# Fitting a nanobody to the helices of a bacterial regulator

The site on this helix-turn-helix transcriptional regulator from Enterobacterales posed a mixed chemical problem. Its helices presented leucine, methionine and tryptophan beside glycine and alanine, with glutamines and charged residues close by. A binder had to cover that uneven, oily surface without stranding polar groups away from water.

Target sequence: MTAYELRLWRCGMGWTQERASEELGVSFPTYKRMELKRNGKLPATIPLTVEYATTTLTLKAMLQGFHQMNKAQVLIQLQQILSGDRNDT

Starting nanobody (VHH): EVKLVESGGGLVQPGGSLRLSCAASGFPLLIFLTGWYRQTPGKQRDLVADIAFNGNINYGDSVKGRFTISRDNTKNTVYLQMNSLKPEDTAVYYCARIGYGGGRWYEYWGQGTQVTVSS

Co-folded model of the target and the binder:
């Protein structure tokens, strides 16, 4: 997971950086650093624990929408969310 | 192929109404947020309204009370109802969507639709 992807996840959830830090159980300054690209350095590394937490929070948000989907739609959505685990490169 | 299709722009008199649509097609992607932004020449794109997957809605201050964002989950479409239109609402209106697919997060923009409010 990249810093840009983390930003898109948070924006998709409709949250401020402060709210996202609270939901992830990290300090606000720590969260802000995770969304930053370092100038002249390698991009900030997002811990796998944070990536899994974003996946869990994404699944929780989707539960509200599953009642409006048929079985095939639900399976497609689950495959899309979980396929990131197969692409951990 | 993933596409965002914007429609409903046009010319309208002051005090009139328009309804914009933003439909997603060809998606392997789950849509998490749809936003409407507007831009006049020489200015940055301004937030008009957005709606997140969980139903949370935000409005820009200048449109609050006049514009309404809504969603039809069965059609994967988000609407912007624009009432009491003023000349200052004249702009190109863009739909933006944040989606997830193939283990990645994406940001998509439509091509924009012109809204013109004048006599």
């Amino acid at each position: 997971m990249t810093a840009y992807e983390l930003r898109l996840w948070r924006c998709g959830m409709g949250w401020t950086q402060e709210r996202a830090s609270e939901e992830l159980g990290v300090s606000f300054p720590t969260y802000k650093r995770m969304e930053l690209k370092r100038n002249g350095k390698l991009p900030a590394t997002i811990p796998l624990t944070v990536e899994y937490a974003t996946t869990t929070l994404t699944l929780k948000a989707m539960l509200q929408g599953f009642h409006q989907m048929n079985k095939a739609q639900v399976l497609i959505q689950l495959q899309q969310i979980l396929s990131g685990d197969r692409n951990d490169t | 192929e993933v596409k965002l299709v914007e429609s409903g722009g046009g010319l309208v008199q002051p005090g009139g109404s328009l309804r914009l649509s933003c439909a997603a097609s060809g998606f392997p992607l789950l849509i998490f947020l749809t936003g409407w932004y507007r831009q006049t020449p020489g200015k940055q794109r301004d937030l008009v309204a957005d709606i997140a997957f969980n139903g949370n809605i935000n409005y820009g201050d200048s449109v609050k009370g006049r514009f309404t964002i809504s969603r039809d989950n069965t059609k994967n479409t988000v609407y912007l109802q624009m009432n009491s239109l003023k000349p200052e609402d004249t702009a190109v209106y863009y739909c933006a969507r944040i989606g997830y697919g193939g283990g990645r997060w994406y940001e998509y923009w439509g091509q924009g639709t012109q809204v013109t409010v004048s006599s």

All structures here were modelled, and every verdict on binding is a prediction drawn from them, with nothing measured. Numbering runs sequentially along each chain and follows no antibody scheme. Residues belong to the binder unless marked as the target's.

At the outset, CDR1 lay against target G12, T58 and M62, CDR2 met target A61, and CDR3 spanned the target's first helix and its Q80 and I81. Each variant was built on the current lead, initially the starting nanobody, and compared with it.

## CDR1 and the far end of CDR3

The first variant paired P28N in CDR1 with E107L in CDR3. P28 had no lasting contact, while E107 hydrogen-bonded to target Y4 and rested on target L8. What the pair did, basically, was leave predicted binding about as it was, and neither mutation was kept. L107 still met target L8 but could not form the hydrogen bond. Meanwhile, the N28 backbone bonded to target Q80 and L30 reached target I81, so gains and losses may have cancelled.

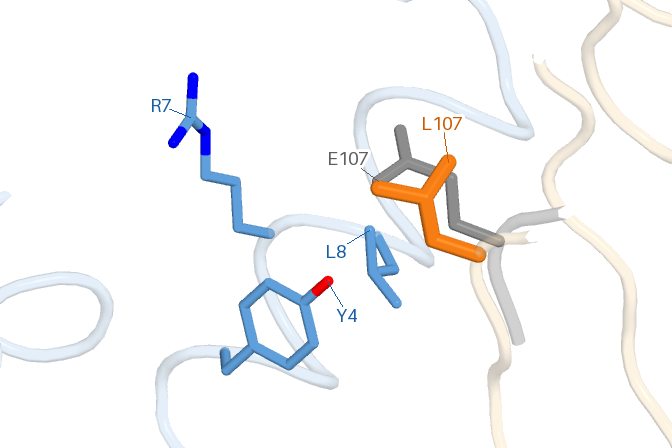
E107L is shown beside target Y4, R7 and L8, with the old side chain gray, the new one orange and the target's residues blue. Here and below, any dashes link polar atoms that lie close in one sampled model; some don't hold up in repeat predictions, and the text doesn't count them.

L30I moved the branch point of a CDR1 side chain that lay against target M62. In the model, the variant behaved as a severely compromised binder and was dropped. No reliable pose emerged, so contacts could not explain the loss.

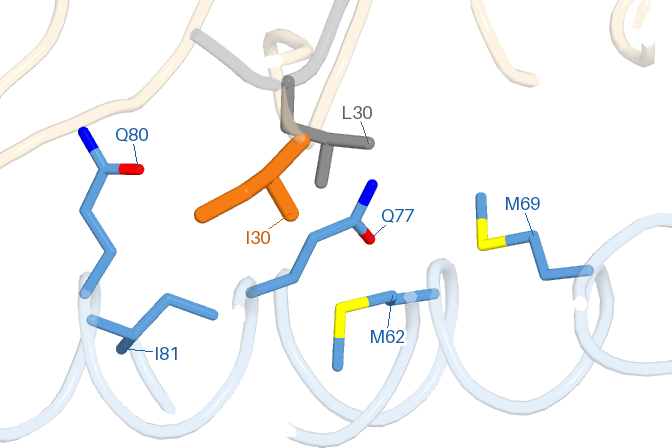
L30I is shown with target M62, M69, Q77, Q80 and I81.

T34M changed a CDR1 residue with no regular partner, and W105F shrank a CDR3 ring that covered target E5, L8, W9 and T58. Grafting both onto the current lead greatly loosened its predicted grip. The variant could not be placed with confidence. Lost ring surface was a plausible cause, but the two mutations were not separated here.

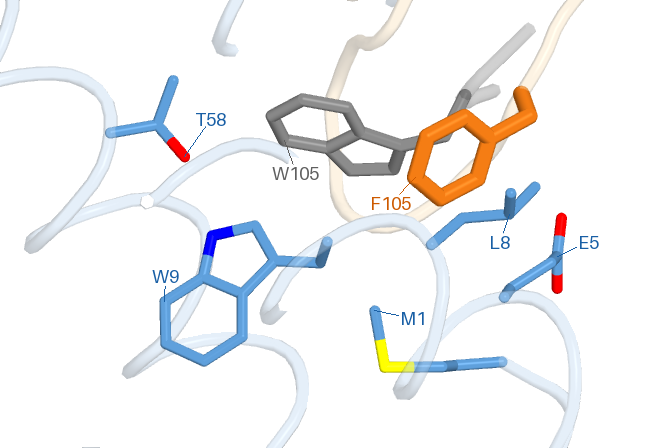
W105F is shown among target M1, E5, L8, W9 and T58.

L29D put a carboxylate in place of a CDR1 leucine that made no sustained contact. The prediction: a better binder, which became the current lead. D29 found no steady partner either, leaving the gain unexplained by its contacts. Aspartate may simply have suited a water-facing loop position better.

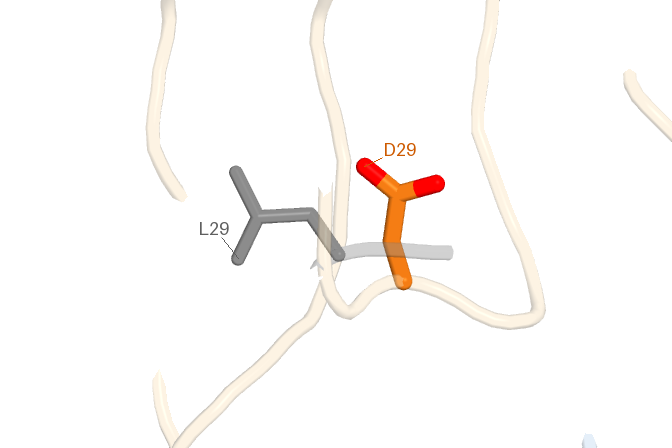
L29D is shown with the old binder laid onto the new pose and no target residue near enough to draw.

Next door, P28T replaced the proline, which still had no stable hold on the target. One would expect this variant to bind more tightly than the current lead, and it was carried forward with D29. T28 made no consistent contact at this stage. Proline restricts the backbone and lacks an amide hydrogen, so the loop may have settled differently, although the earlier pair containing P28N had brought no gain.

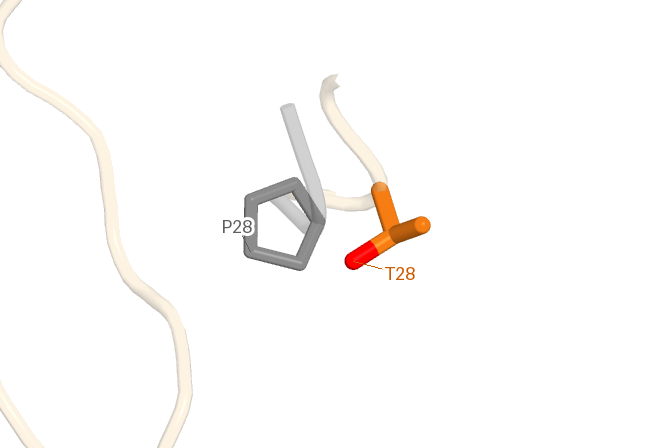
P28T is shown with no target residue within drawing range.

L30I was then tried in this background, where L30 lay against target G65, F66 and M69. Its effect was to reduce predicted binding sharply, and leucine stayed. The binder shifted, bringing I30 onto target M62, Q77, Q80 and I81, F32 onto target G12 and T58, and the T28 backbone into a hydrogen bond with target Q80. However, I31 left target A61 and M62, and Y100 left target T58. The new contacts apparently did not repay the rearrangement.

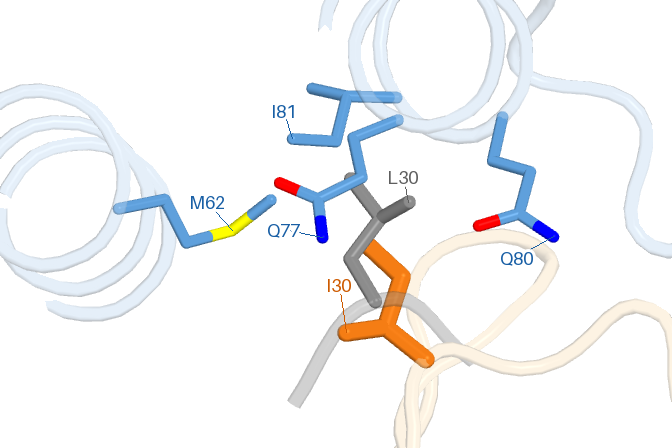
L30I is shown near target M62, Q77, Q80 and I81, with the old binder laid onto the new pose.

## CDR2 and the polar edge of CDR3

A52T enlarged a CDR2 residue that only grazed target G12 and G14. The variant behaved as an improved binder in the model and became the current lead. T52 brushed target M13 as well, but the larger changes were in CDR1. The T28 backbone bonded to target Q80, L30 traded target F66 and M69 for target Q77 and Q80, and I31 left target A61. The benefit may therefore have been indirect.

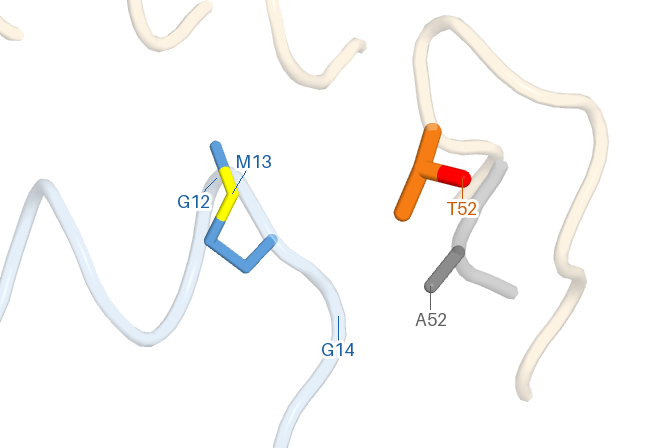
A52T is shown next to target G12, M13 and G14.

R104N shortened and neutralized a CDR3 arginine in marginal contact with target E5. Introducing it into the current lead loosened the computed grip considerably. N104 only skimmed target R86, the W105 backbone lost its hydrogen bond to target E5, and L30 and F53 left target Q80 and M62, respectively. Arginine had formed a salt bridge with target E5 in the starting design, so its charge and reach may have helped position the loop.

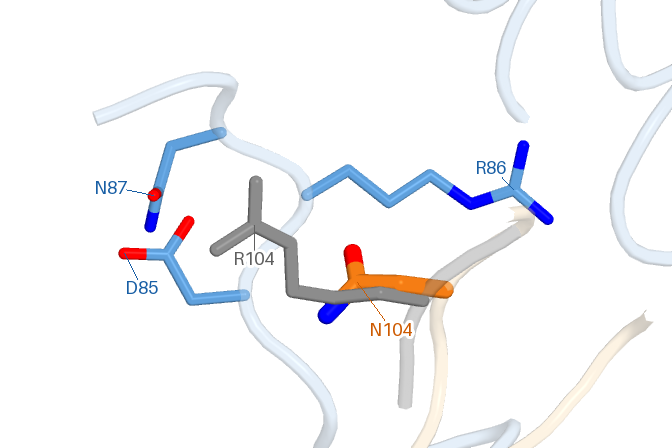
R104N is shown near target D85, R86 and N87, with the old binder laid onto the new pose.

N58Y placed an aromatic ring at a CDR2 position that lightly touched target G14. The computed result: a much worse binder. Y58 found no lasting partner. Although W105 gained target T58, its backbone bond to target E5 disappeared, and F32 lost target M13. The added bulk probably disturbed the fit without supplying packing of its own.

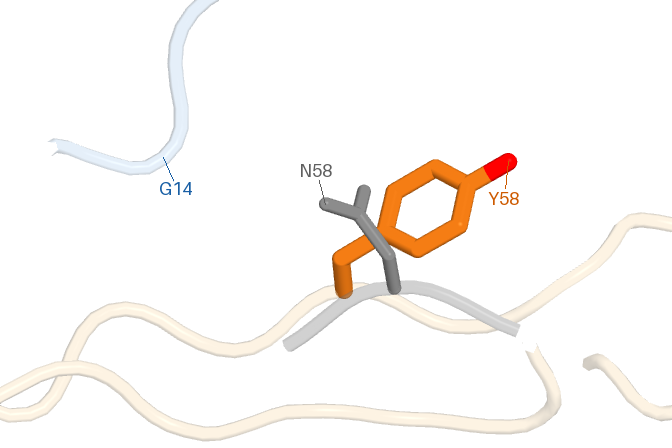
N58Y is shown beside target G14.

F53L removed the CDR2 ring that sat on target A61 and M62. The variant would be expected to bind more weakly than the current lead. In a shifted pose, L53 met target M69, L30 met target M62, Y100 met target T58, and N54 hydrogen-bonded to target Q64. Against that, T28 and L30 lost target Q80, and W105 lost its bond to target E5. A flat ring seemed to hold this helix in register better than a branched chain.

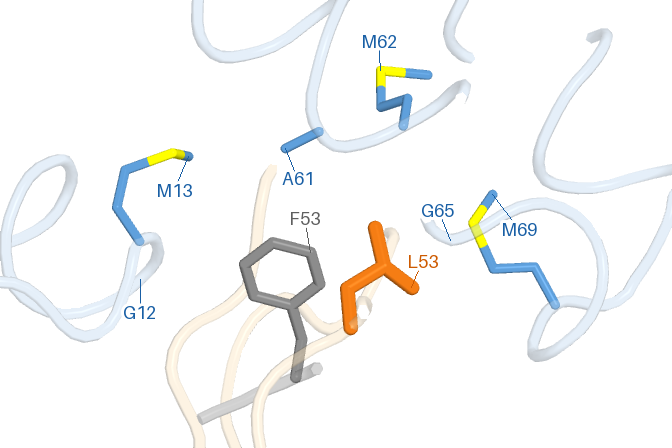
F53L is shown with target residues including A61, M62, G65 and M69.

## Side chains facing target I81, L8 and G12

L30I was next combined with Y106I in CDR3. By now L30 rested on target Q77, Q80 and I81, while Y106 just reached target L8. What the pair did was boost predicted binding, and both entered the current lead. I30 kept leucine's partners and added target M62, whereas I106 remained peripheral. The G103 backbone bonded to target R86, and W105 gained target T58. Since L30I alone had twice fared badly, its value probably depended on context, whether from T52, I106 or both. Neither new mutation could be credited separately.

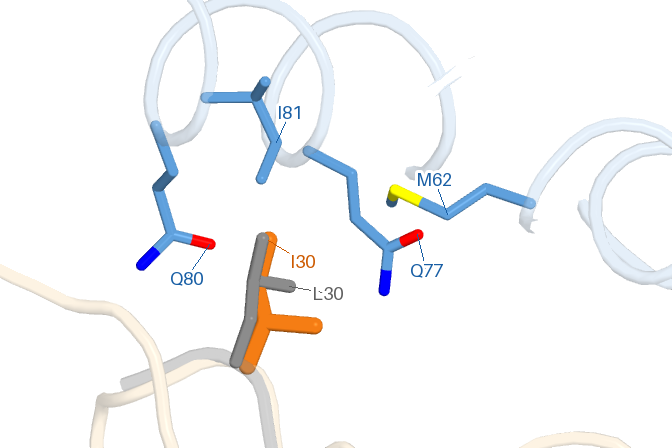
L30I is shown against target M62, Q77, Q80 and I81.

L33W and T52I added hydrophobic bulk at two glancing contacts, L33 of CDR1 by target C11 and G12, and T52 by target G12, M13 and G14. The modelled variant behaved as a badly compromised binder. W33 engaged no further than leucine had, while I52 pressed against target G14. Crowding near the target backbone was possible, but the contacts did not account for so large a loss.

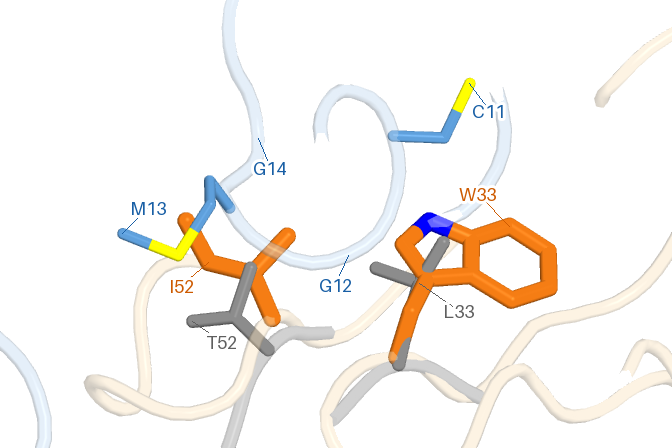
T52I and L33W are shown along target C11, G12, M13 and G14.

## CDR3 over the target's first helix

W105M substituted a flexible chain for the indole that covered target E5, L8, W9 and T58, at a position whose backbone bonded to target E5. Grafting it onto the current lead greatly weakened the predicted hold. M105 kept all of this except target T58, yet the binder moved. F32 traded target M62 for W9, Y100 left target I81 for T55 and T58, and I98 lost target C11. Those neighbours may have been drawn toward the space the indole vacated.

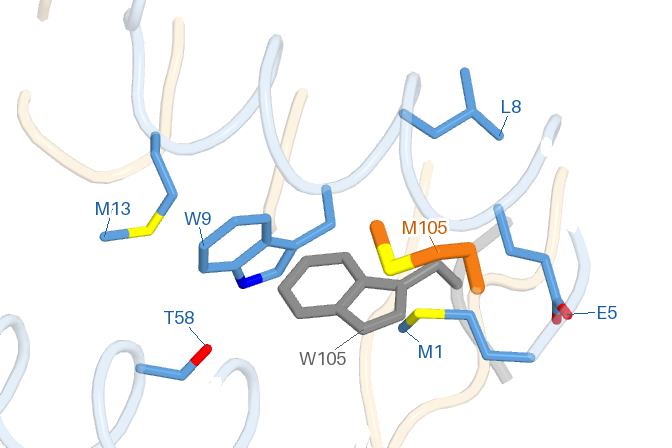
W105M is shown with target E5, L8, W9, M13 and T58.

W105F, now on its own, offered the same patch a smaller aromatic ring. The prediction: a far worse binder. F105 held only target L8 and W9. I98 came off target L8, and the backbone bonds from T28 to target Q80 and from G103 to target R86 were lost. Aromatic character without the indole's reach appeared insufficient.

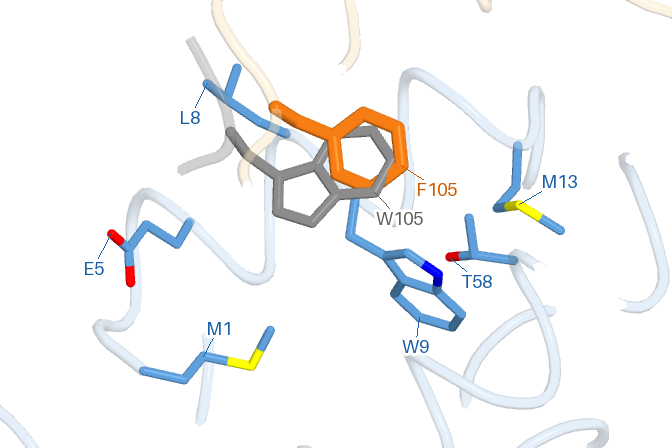
W105F is shown beside target E5, L8, W9, M13 and T58.

W105V put a short, branched side chain in place of that same tryptophan. One would expect this variant to bind much more weakly, and W105 was retained. V105 touched target E5 and L8 without the backbone bond. As the pose changed, F32 and Y100 moved onto target W9, Y100 bonded to target T54 and left I81, and I98 lost target L8 and C11. Every replacement modelled with confidence fell short of target T58, suggesting that the patch called for a broad side chain.

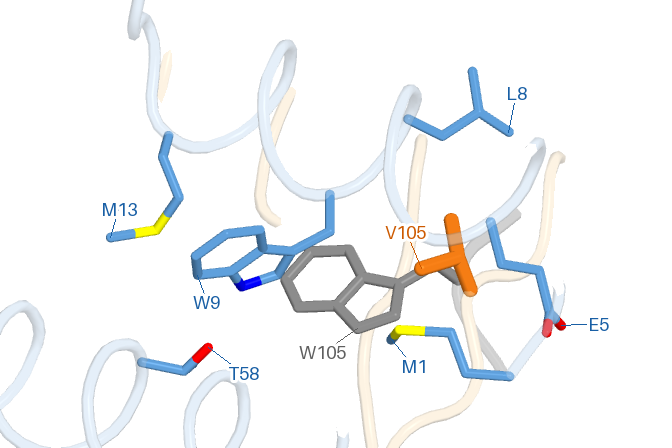
W105V is shown among target E5, L8, W9, M13 and T58.

## The surfaces around target Q80 and C11

F53S and Y100M replaced two rings, F53 on target A61 and M62, and Y100 of CDR3 on target Q80 and I81. In essence, they cut predicted binding steeply. S53 had no stable contact, while M100 kept target I81 and made a backbone bond to target Q80. The binder slid, with I30 leaving target Q80 and I81 for M69. T28 moved its backbone bond to target Q77 and formed a different hydrogen bond to target Q80. Lost aromatic packing was a likely cause, though each mutation's share was unknown.

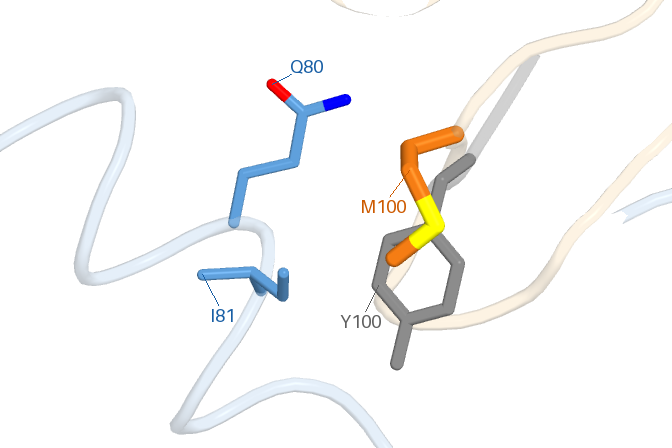
Y100M is shown next to target Q80 and I81.

I98W enlarged a CDR3 residue seated on target L8 and C11, and R104E reversed a charge that lay against target D88 and near the likewise positive target R86. This variant behaved as a much poorer binder in the calculation. W98 gained no new partners, and E104 made no steady contact. The pose shifted, adding L33 on target G12 and F53 on target G65, but separating T28 and I30 from target Q80 and breaking the W105 bond to target E5. Either the bulk or an acid near the target's acids could have been responsible.

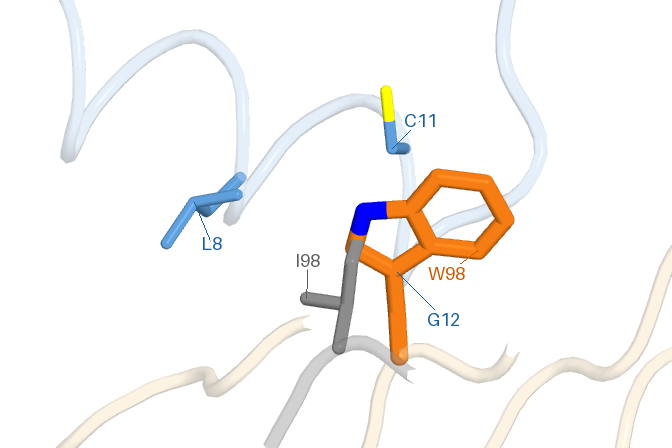
I98W is shown with target L8, C11 and G12.

T28V exchanged a hydroxyl for a methyl on the CDR1 residue whose backbone bonded to target Q80. Placing it in the current lead loosened the modelled grip drastically. V28 merely grazed that glutamine, and G103 lost its bond to target R86. Because the two side chains are so alike in shape, the hydroxyl probably mattered, perhaps through solvation or loop conformation.

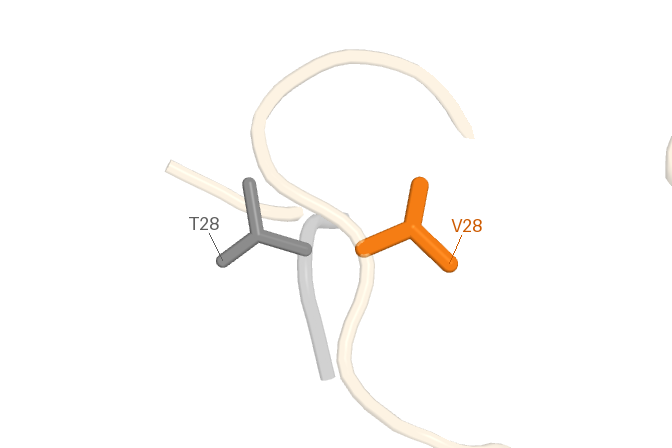
T28V is shown with no target residue close enough to draw.

I98L changed only the branching of the side chain on target L8 and C11. The computed verdict: a far weaker binder, so isoleucine stayed. No trustworthy pose was available to explain this. Branching next to the backbone, which both leucine and tryptophan lack, may have helped shape the base of CDR3.

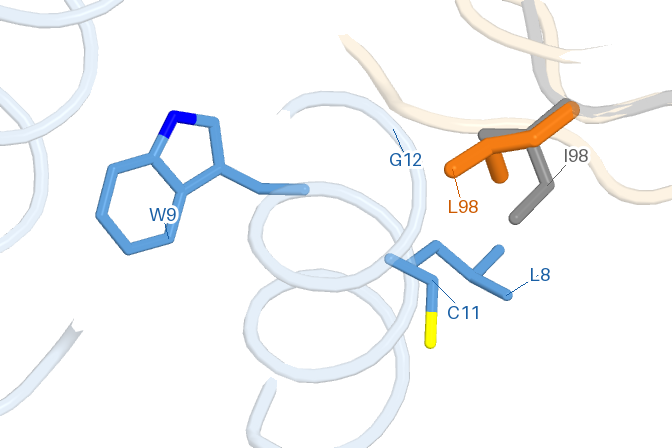
I98L is shown near target L8, W9, C11 and G12, with the variant laid onto the earlier design's pose.

## The interface as a whole

The best design carried P28T, L29D, L30I, A52T and Y106I. It was predicted to bind far better than the starting nanobody, and its interface was modelled with confidence.

Final sequence: EVKLVESGGGLVQPGGSLRLSCAASGFTDIIFLTGWYRQTPGKQRDLVADITFNGNINYGDSVKGRFTISRDNTKNTVYLQMNSLKPEDTAVYYCARIGYGGGRWIEYWGQGTQVTVSS

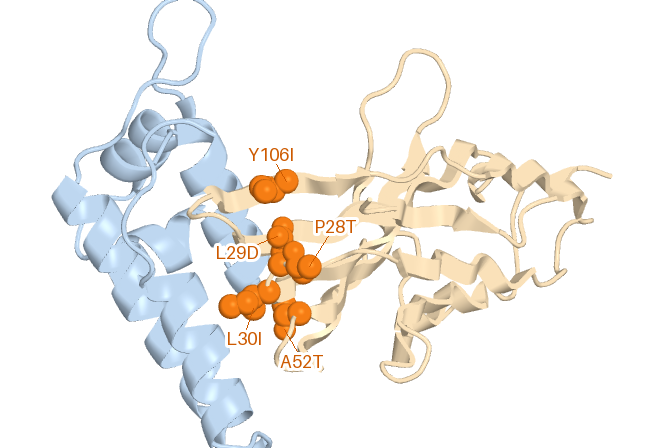
The whole final complex is shown with the target pale blue, the binder pale orange and the side chains that differ from the start as orange spheres.

The predictions favored a hydrophobic core of closely matched shapes. On the target's first helix, that meant tryptophan at binder position 105, spanning target E5, L8 and W9 and reaching across to T58, and isoleucine at 98 on target L8 and C11. Phenylalanine suited position 53 over target A61 and M62. F32 bridged target G12, M13, T58 and M62, and Y100 covered target Q80 and I81, though neither was varied alone. Position 30 took an aliphatic chain, with isoleucine favored only in the background containing T52 and I106.

Around that core, the models preferred polar residues: threonine at 28 and 52, aspartate at 29, asparagine at 58 and arginine at 104. Hydrogen bonds from the binder's backbone to target E5, Q80 and R86 accompanied the best pose. The predictions argued against shrinking the rings at 53 and 105, adding large side chains beside target C11 to G14, and assuming that a swap between similar residues would be harmless.